How does a binder grip a surface that is both greasy and charged? This site on Immunity protein 10, from Flavobacteriales, mixes aromatic and aliphatic side chains with acidic ones. The former reward being covered, while the latter are costly to take out of water without a polar partner. The binder here was a nanobody, and I number both chains sequentially, without an antibody scheme.

The target sequence: MDFIAKEISISDEGFGITISICQKEDKYNPNIDLSFEEIVNSMGKYILLQKTYAEDEFETDYYYFESHDKDNCGELDDYEIVLSHSEFIIKAPNFKYKIGIDSDSILFDELKQALQYFTKDKGKLIVL

The starting nanobody: QVQLQESGGGLVQAGGSLRLSCAASGSNLALSEFGWYRQAPGKQRELLASIFFRGFTKYADSVKDRFTISRDNAKNTVYLQINSLKPEDTAVYYCNSLDMSGDSGDEEYWGQGTQVTVSS

Predicted structure:
């Protein structure tokens, strides 16, 4: 278990879909006086998945992965995701993350749907 | 070193919308914070919105219900969607990045700006 997620967010911003799984809540504290470094240090462990839609026939969809580990950022090519109500697992050739989650049925369905879309044409999704 | 290029500004009628783009190039962009600022003539530059490398966003109270910041990591492009524009939104809009990849001291980069003019 790499970490336990306290916050999961899913957004579609027209250009693509973004899924963020974070150890700590991203809720903005009204105390703006925190330095940028203090804010970054308070964020904890996370992963981010983003699928950017191709805009024309000369492009392909781009699959992006990012984590708190700087070495594990960039384009996803070969990956598998395992989802259950209690765990999210992503495995790629160079890294693996096992993340505890506590999803109710509504959040689970939203996450499953987003991941089905994220893995439609690349990678693999296994729902347990 | 990071270079930033803003685009998408122009003349728009009140109530209209624009999407500003900030194309970023350089190294270590994955750990950068990006921000949108604006500066009207005779006023101080004001922070409007920020987006962090994990997608965390912050907004100034004056714009939080009308402006949306987002980041396309594939293209290293940060967007500012600005809706329900008012004449008071007339300003030069600047993209800024803060490079967090170094061991000491953050490096801050600015674009050249894009003019937004809102007519009544």
């Amino acid at each position: 278990m790499d970490f336990i997620a306290k916050e999961i967010s899913i957004s579609d911003e027209g250009f693509g879909i973004t899924i963020s799984i974070c150890q700590k809540e991203d809720k903005y504290n009204p105390n703006i006086d925190l330095s940028f470094e203090e804010i970054v240090n308070s964020m904890g462990k996370y992963i981010l998945l983003q699928k950017t839609y191709a805009e024309d026939e000369f492009e392909t969809d781009y699959y992006y992965f990012e984590s708190h580990d700087k070495d594990n950022c960039g384009e996803l090519d070969d990956y598998e995701i395992v989802l259950s109500h209690s765990e999210f697992i992503i495995k790629a050739p160079n890294f693996k993350y096992k993340i505890g989650i506590d999803s109710d049925s509504i959040l689970f369905d939203e996450l499953k749907q987003a991941l089905q879309y994220f893995t439609k044409d690349k990678g693999k999704l296994i729902v347990l | 070193q990071v270079q930033l290029q803003e685009s998408g500004g122009g003349l728009v009628q009140a109530g209209g919308s624009l999407r500003l783009s900030c194309a970023a190039s350089g190294s270590n962009l994955a750990l950068s914070e990006f921000g949108w600022y604006r500066q009207a003539p005779g006023k101080q530059r004001e922070l409007l919105a920020s987006i962090f490398f994990r997608g965390f966003t912050k907004y100034a109270d004056s714009v939080k219900d009308r402006f949306t910041i987002s980041r396309d990591n594939a293209k290293n492009t940060v967007y500012l969607q600005i809706n329900s524009l008012k004449p008071e939104d007339t300003a030069v809009y600047y993209c800024n990045s803060l490079d967090m990849s170094g061991d000491s001291g953050d490096e801050e980069y600015w674009g050249q700006g894009t003019q937004v003019t809102v007519s009544s």

All the structures and binding effects I describe came from computation, not experiment. At the start, the nanobody's CDR2 lay against the target's Met43 and Tyr46, CDR3 touched the target's Phe36, and framework residues 70 to 79 made further contacts. Each round put substitutions into the best nanobody design so far.

In round one, Leu31Val/Phe52Leu/Ser101Phe appeared detrimental to predicted binding. Leu31, in CDR1, had rested on the target's Lys70, while Phe52 in CDR2 and Ser101 in CDR3 had only grazed the target's Met43 and Lys70, respectively. The variant could not be docked reliably, so there were no new contacts to explain the loss. It was dropped.

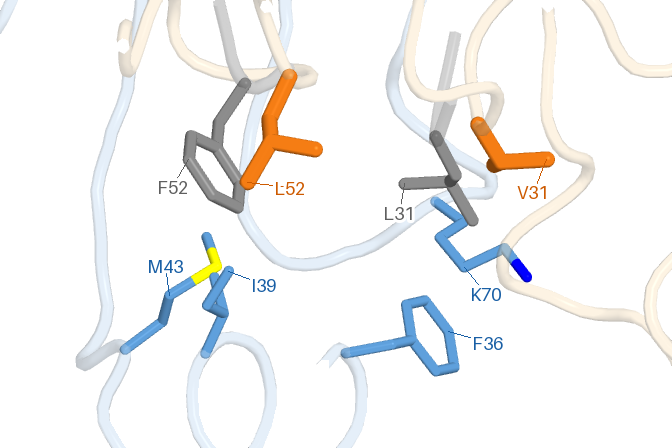
Phe52Leu and Leu31Val near the target's Phe36, Ile39, Met43 and Lys70, with old side chains gray, new ones orange and target residues blue. Each close-up shows one of several predicted models, with close polar atoms joined by dashes; the text goes by what most predictions agree on, which may be fewer bonds.

Round two, Glu33Phe, brought no computed change from the best design so far. Neither side chain at this CDR1 position kept hold of the target, so the ring presumably had little to offer. Elsewhere, the binder's Arg54 reached the target's Cys22 and Lys24 backbone, without evident benefit. Glu33 stayed.

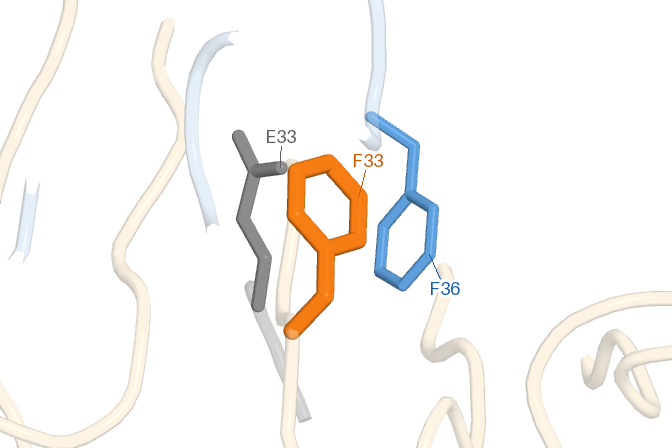
Glu33Phe with the target's Phe36.

With Phe52Leu/Arg54Lys/Gly55Ala in round three, the complex was predicted to form less readily. Among these CDR2 residues, Arg54 had been the busiest, hydrogen bonding to the backbone of the target's Met43 and Gly44 and lying against Met43 and Tyr46. Again no reliable pose emerged, and the set was discarded. Both such sets contained Phe52Leu, which made it a suspect, though it was never tested alone.

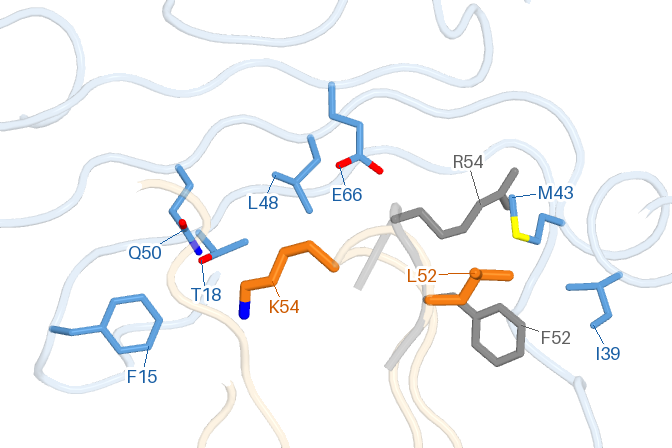
Arg54Lys and Phe52Leu near the target's Ile39, Met43, Leu48 and Glu66.

In round four, Phe56Leu/Lys58Gly/Ser101Asp appeared inconsequential for modelled binding. In CDR2, leucine covered the same target residues as Phe56, namely Asp26, Tyr28 and Met43, suggesting that a ring was unnecessary there. Gly58 only brushed the Tyr28 that lysine had leaned on, and Asp101 found no lasting partner. None was kept.

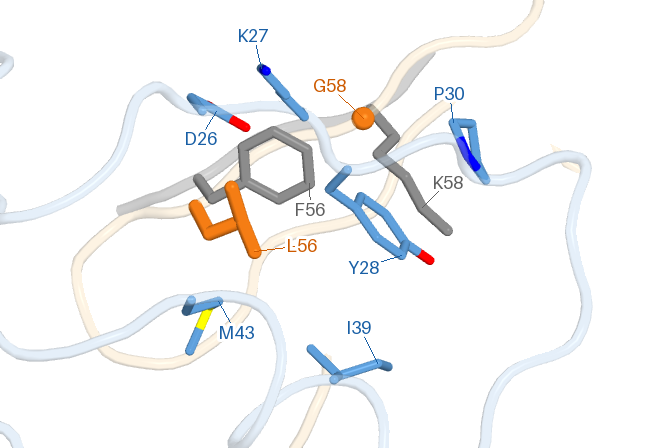
Phe56Leu and Lys58Gly near the target's Asp26, Tyr28, Pro30 and Met43.

Round five, Phe53Tyr/Phe56Asp, was predicted to match the best design so far. In CDR2, residue 53 stayed on the target's Tyr46 and traded Val40 for Met43. Asp56 gave up the ring's packing and sat near the like charge of the target's Glu7. That looked unfavorable, but new contacts from the binder's Arg54 may have compensated. The starting design stood.

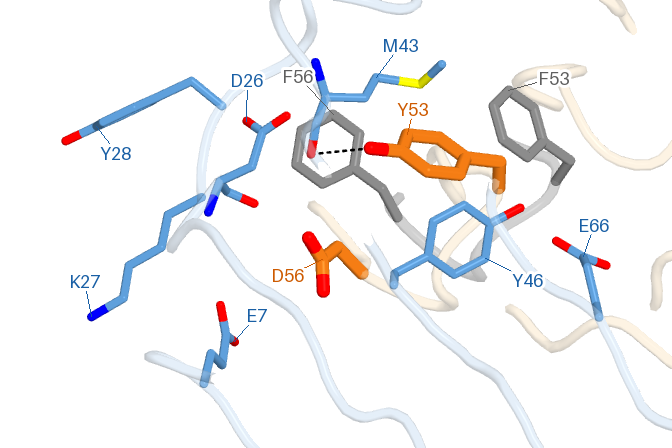
Phe53Tyr and Phe56Asp near the target's Glu7, Asp26, Tyr28, Met43 and Tyr46.

With Phe53Leu/Phe56Tyr in round six, the modelled complex formed about as readily. Leu53 left the target's Val40 and Tyr46 for Met43, while Tyr56 kept Asp26 and Tyr28 but lost Met43. Neither original phenylalanine seemed essential, though these replacements were not adopted.

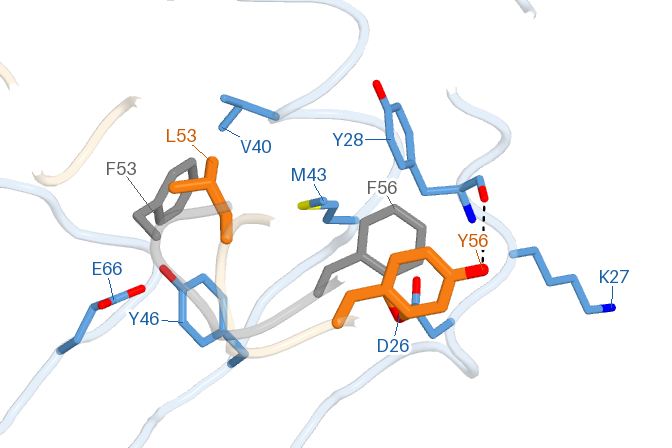
Phe56Tyr and Phe53Leu near the target's Asp26, Tyr28, Val40, Met43 and Tyr46.

In round seven, Glu33Leu/Phe53Ala/Phe56Arg appeared beneficial to predicted binding. Arg56 still lay along the target's Asp26 and Tyr28, but now formed a salt bridge with Asp26, and the binder's Arg54 gained one with Glu7. Ala53 touched the target's Met43, and Leu33 just reached Ile39. Positive charge plausibly suited this acidic patch, although the three effects could not be separated. All three were carried forward.

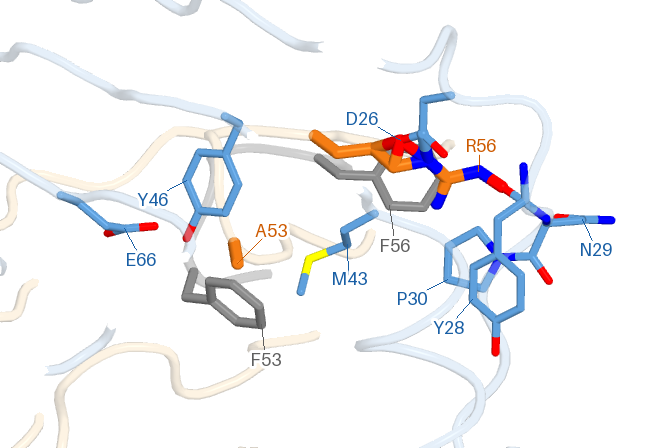
Phe56Arg and Phe53Ala near the target's Asp26, Tyr28, Met43 and Tyr46.

Round eight, Arg54Lys/Asp106Ser, came out level with the best design so far in the predictions. Lys54 kept the packing on the target's Cys22 and Tyr46 but lost the Glu7 salt bridge and the hydrogen bonds to Ser20 and Lys24, so those links seemed dispensable. Residue 106, in CDR3, had no consistent contact either way. The pair was set aside.

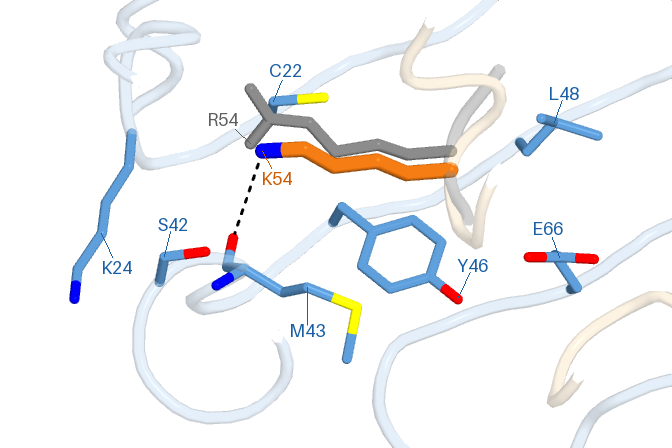
Arg54Lys near the target's Cys22, Lys24, Met43, Tyr46 and Glu66.

With Leu31His in round nine, the complex was expected to form more readily. Leucine had by then been resting on the target's Glu66. Histidine packed against the target's Lys70 and hydrogen bonded to Tyr46 and the Ser67 backbone. This lone substitution earned the credit, probably because an imidazole can satisfy polar groups that leucine can only cover. His31 was kept.

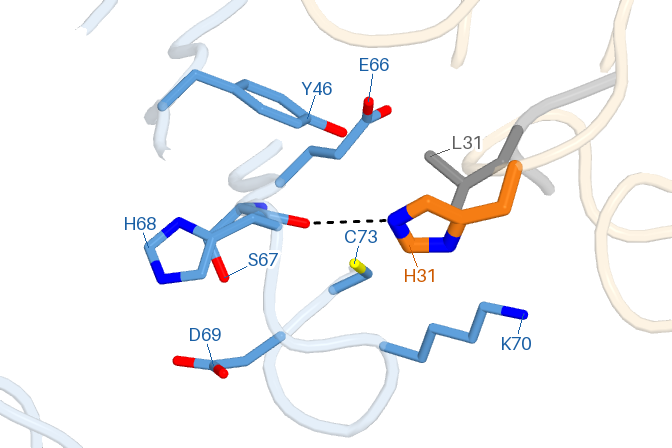
Leu31His near the target's Tyr46, Glu66, Ser67 and Lys70.

In round ten, Asn28Ile appeared neutral for computed binding. This CDR1 position made no persistent contact as either residue, so the added hydrophobic surface apparently went unused. Asn28 remained.

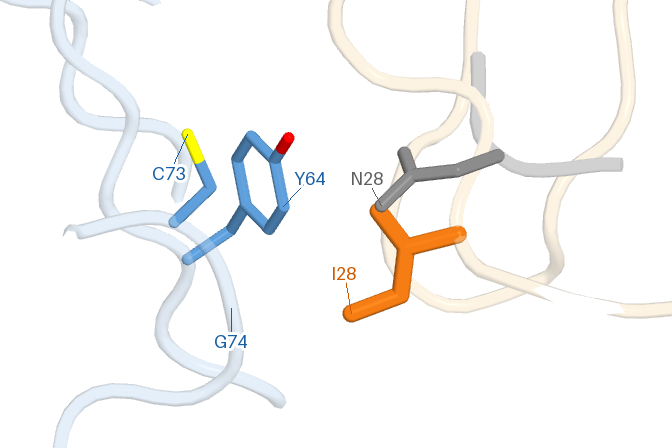
Asn28Ile near the target's Tyr64, Cys73 and Gly74.

Round eleven, Ala30Asp/Ala53Gly, was a large predicted step back from the best design so far. Ala30, in CDR1, had nestled against the target's Glu66 and Cys73, and Ala53 against Tyr46. Their replacements hardly touched the target, the pose shifted, and the binder's His31 lost its hydrogen bond to Tyr46. A carboxylate near the target's Glu66 may have been repelled, or glycine may have removed a useful methyl and loosened CDR2. Both alanines stayed.

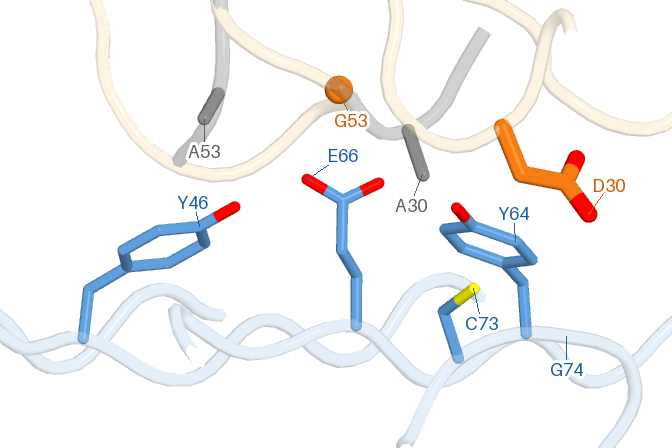
Ala30Asp and Ala53Gly near the target's Tyr46, Tyr64, Glu66 and Cys73.

With His31Arg/Thr57Arg in round twelve, the complex was predicted to form about as readily. Arg31 lay on the target's Glu66, Lys70 and Cys73 but lacked histidine's hydrogen bonds. Arg57, in CDR2, formed a salt bridge with the target's Glu13, where threonine had merely skimmed Asp26 and Tyr28. A gain may have offset a loss, and neither was retained.

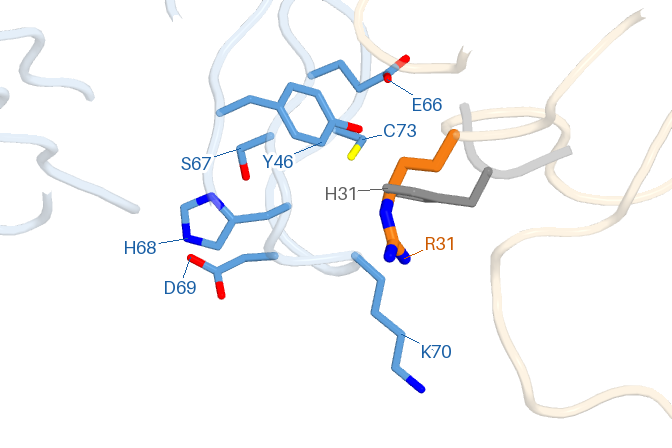
His31Arg near the target's Tyr46, Glu66, Ser67, Lys70 and Cys73.

In round thirteen, Ser101Trp appeared to make little difference to modelled binding. Serine had grazed the target's Phe36 and Lys70, and tryptophan settled on Lys70. Covering a flexible lysine perhaps bought little, and Ser101 stayed.

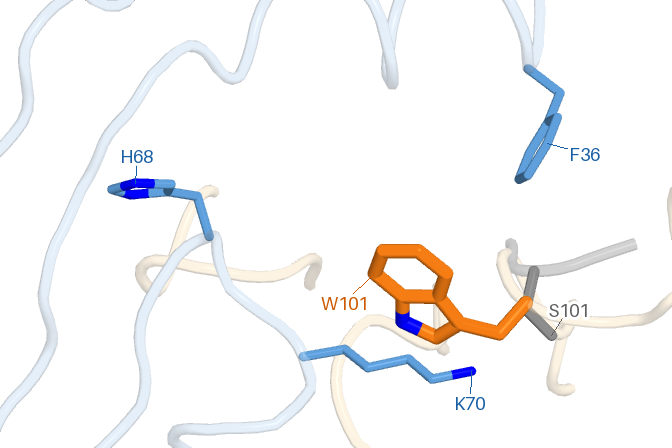
Ser101Trp near the target's Phe36, His68 and Lys70.

Round fourteen, Phe52Tyr/Arg54Ala, was a large predicted advance on the best design so far. Tyr52 added the target's Val40 to the helical residues Ile39 and Met43 that phenylalanine had covered, and the binder's Leu33 closed onto Ile39. Ala54 kept only the target's Tyr46. The binder's Arg56 took over the contact with Cys22 and moved its salt bridge from the target's Asp26 to Glu7. Trimming one arginine may have made room for the other, but tyrosine's share of the gain was unknown. Both substitutions were kept.

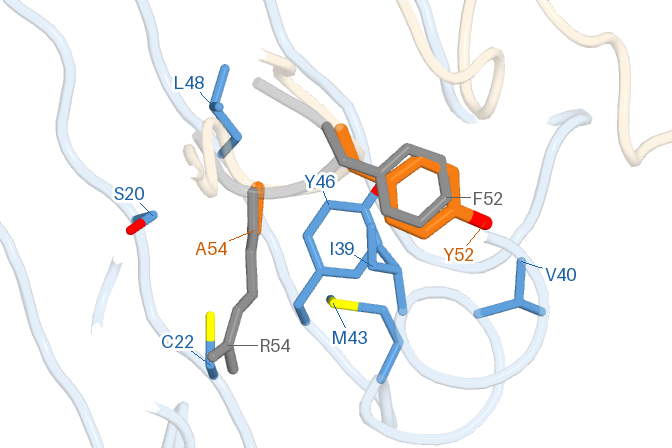
Arg54Ala and Phe52Tyr near the target's Cys22, Ile39, Val40, Met43 and Tyr46.

With Ala30Ser/Lys58Arg/Leu98Ile in round fifteen, the computed complex formed about as readily. Ser30 preserved alanine's contacts. Arg58 kept lysine's salt bridge to the target's Asp26 and added contacts with Leu34 and the Asn31 backbone, while Ile98, in CDR3, nearly lost the target's Phe36. These small trades may have cancelled, and the set was not adopted.

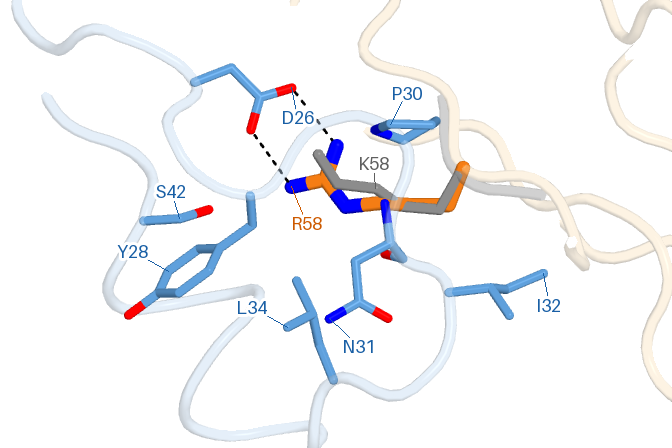
Lys58Arg near the target's Asp26, Pro30, Asn31, Ile32 and Leu34.

The best design overall thus came from round fourteen. It carried Leu31His/Glu33Leu/Phe52Tyr/Phe53Ala/Arg54Ala/Phe56Arg and was predicted to bind far better than the start, with a confidently modelled interface.

Its sequence: QVQLQESGGGLVQAGGSLRLSCAASGSNLAHSLFGWYRQAPGKQRELLASIYAAGRTKYADSVKDRFTISRDNAKNTVYLQINSLKPEDTAVYYCNSLDMSGDSGDEEYWGQGTQVTVSS

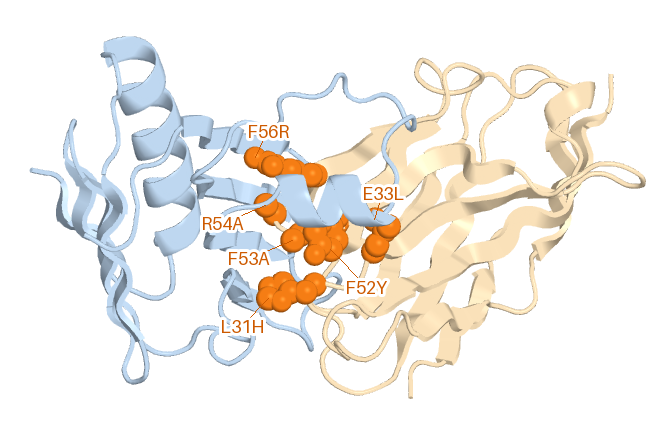
The whole final complex, with the target pale blue, the binder pale orange and side chains that differ from the start as orange spheres.

So what does this target want? The predictions favored hydrophobic cover for its helix at Phe36, Ile39, Val40 and Met43, supplied by the binder's Tyr52, Leu33, Leu98 and Met100. Against the target's Tyr46, they favored alanines at binder positions 53 and 54, with histidine at 31 providing hydrogen bonds. The target's Glu7 and Asp26 were met by long positive side chains at binder positions 56 and 58, and binder position 30 suited something small and neutral. The framework contacts with the target's Phe15, Gln50, Thr52 and Glu55 persisted, though substitutions never tested them.

The predictions argued against leucine at binder position 52 and against aspartate at 30 with glycine at 53, although those warnings came only from combined substitutions. Extra hydrophobic bulk at binder positions 28 and 101 brought no predicted gain.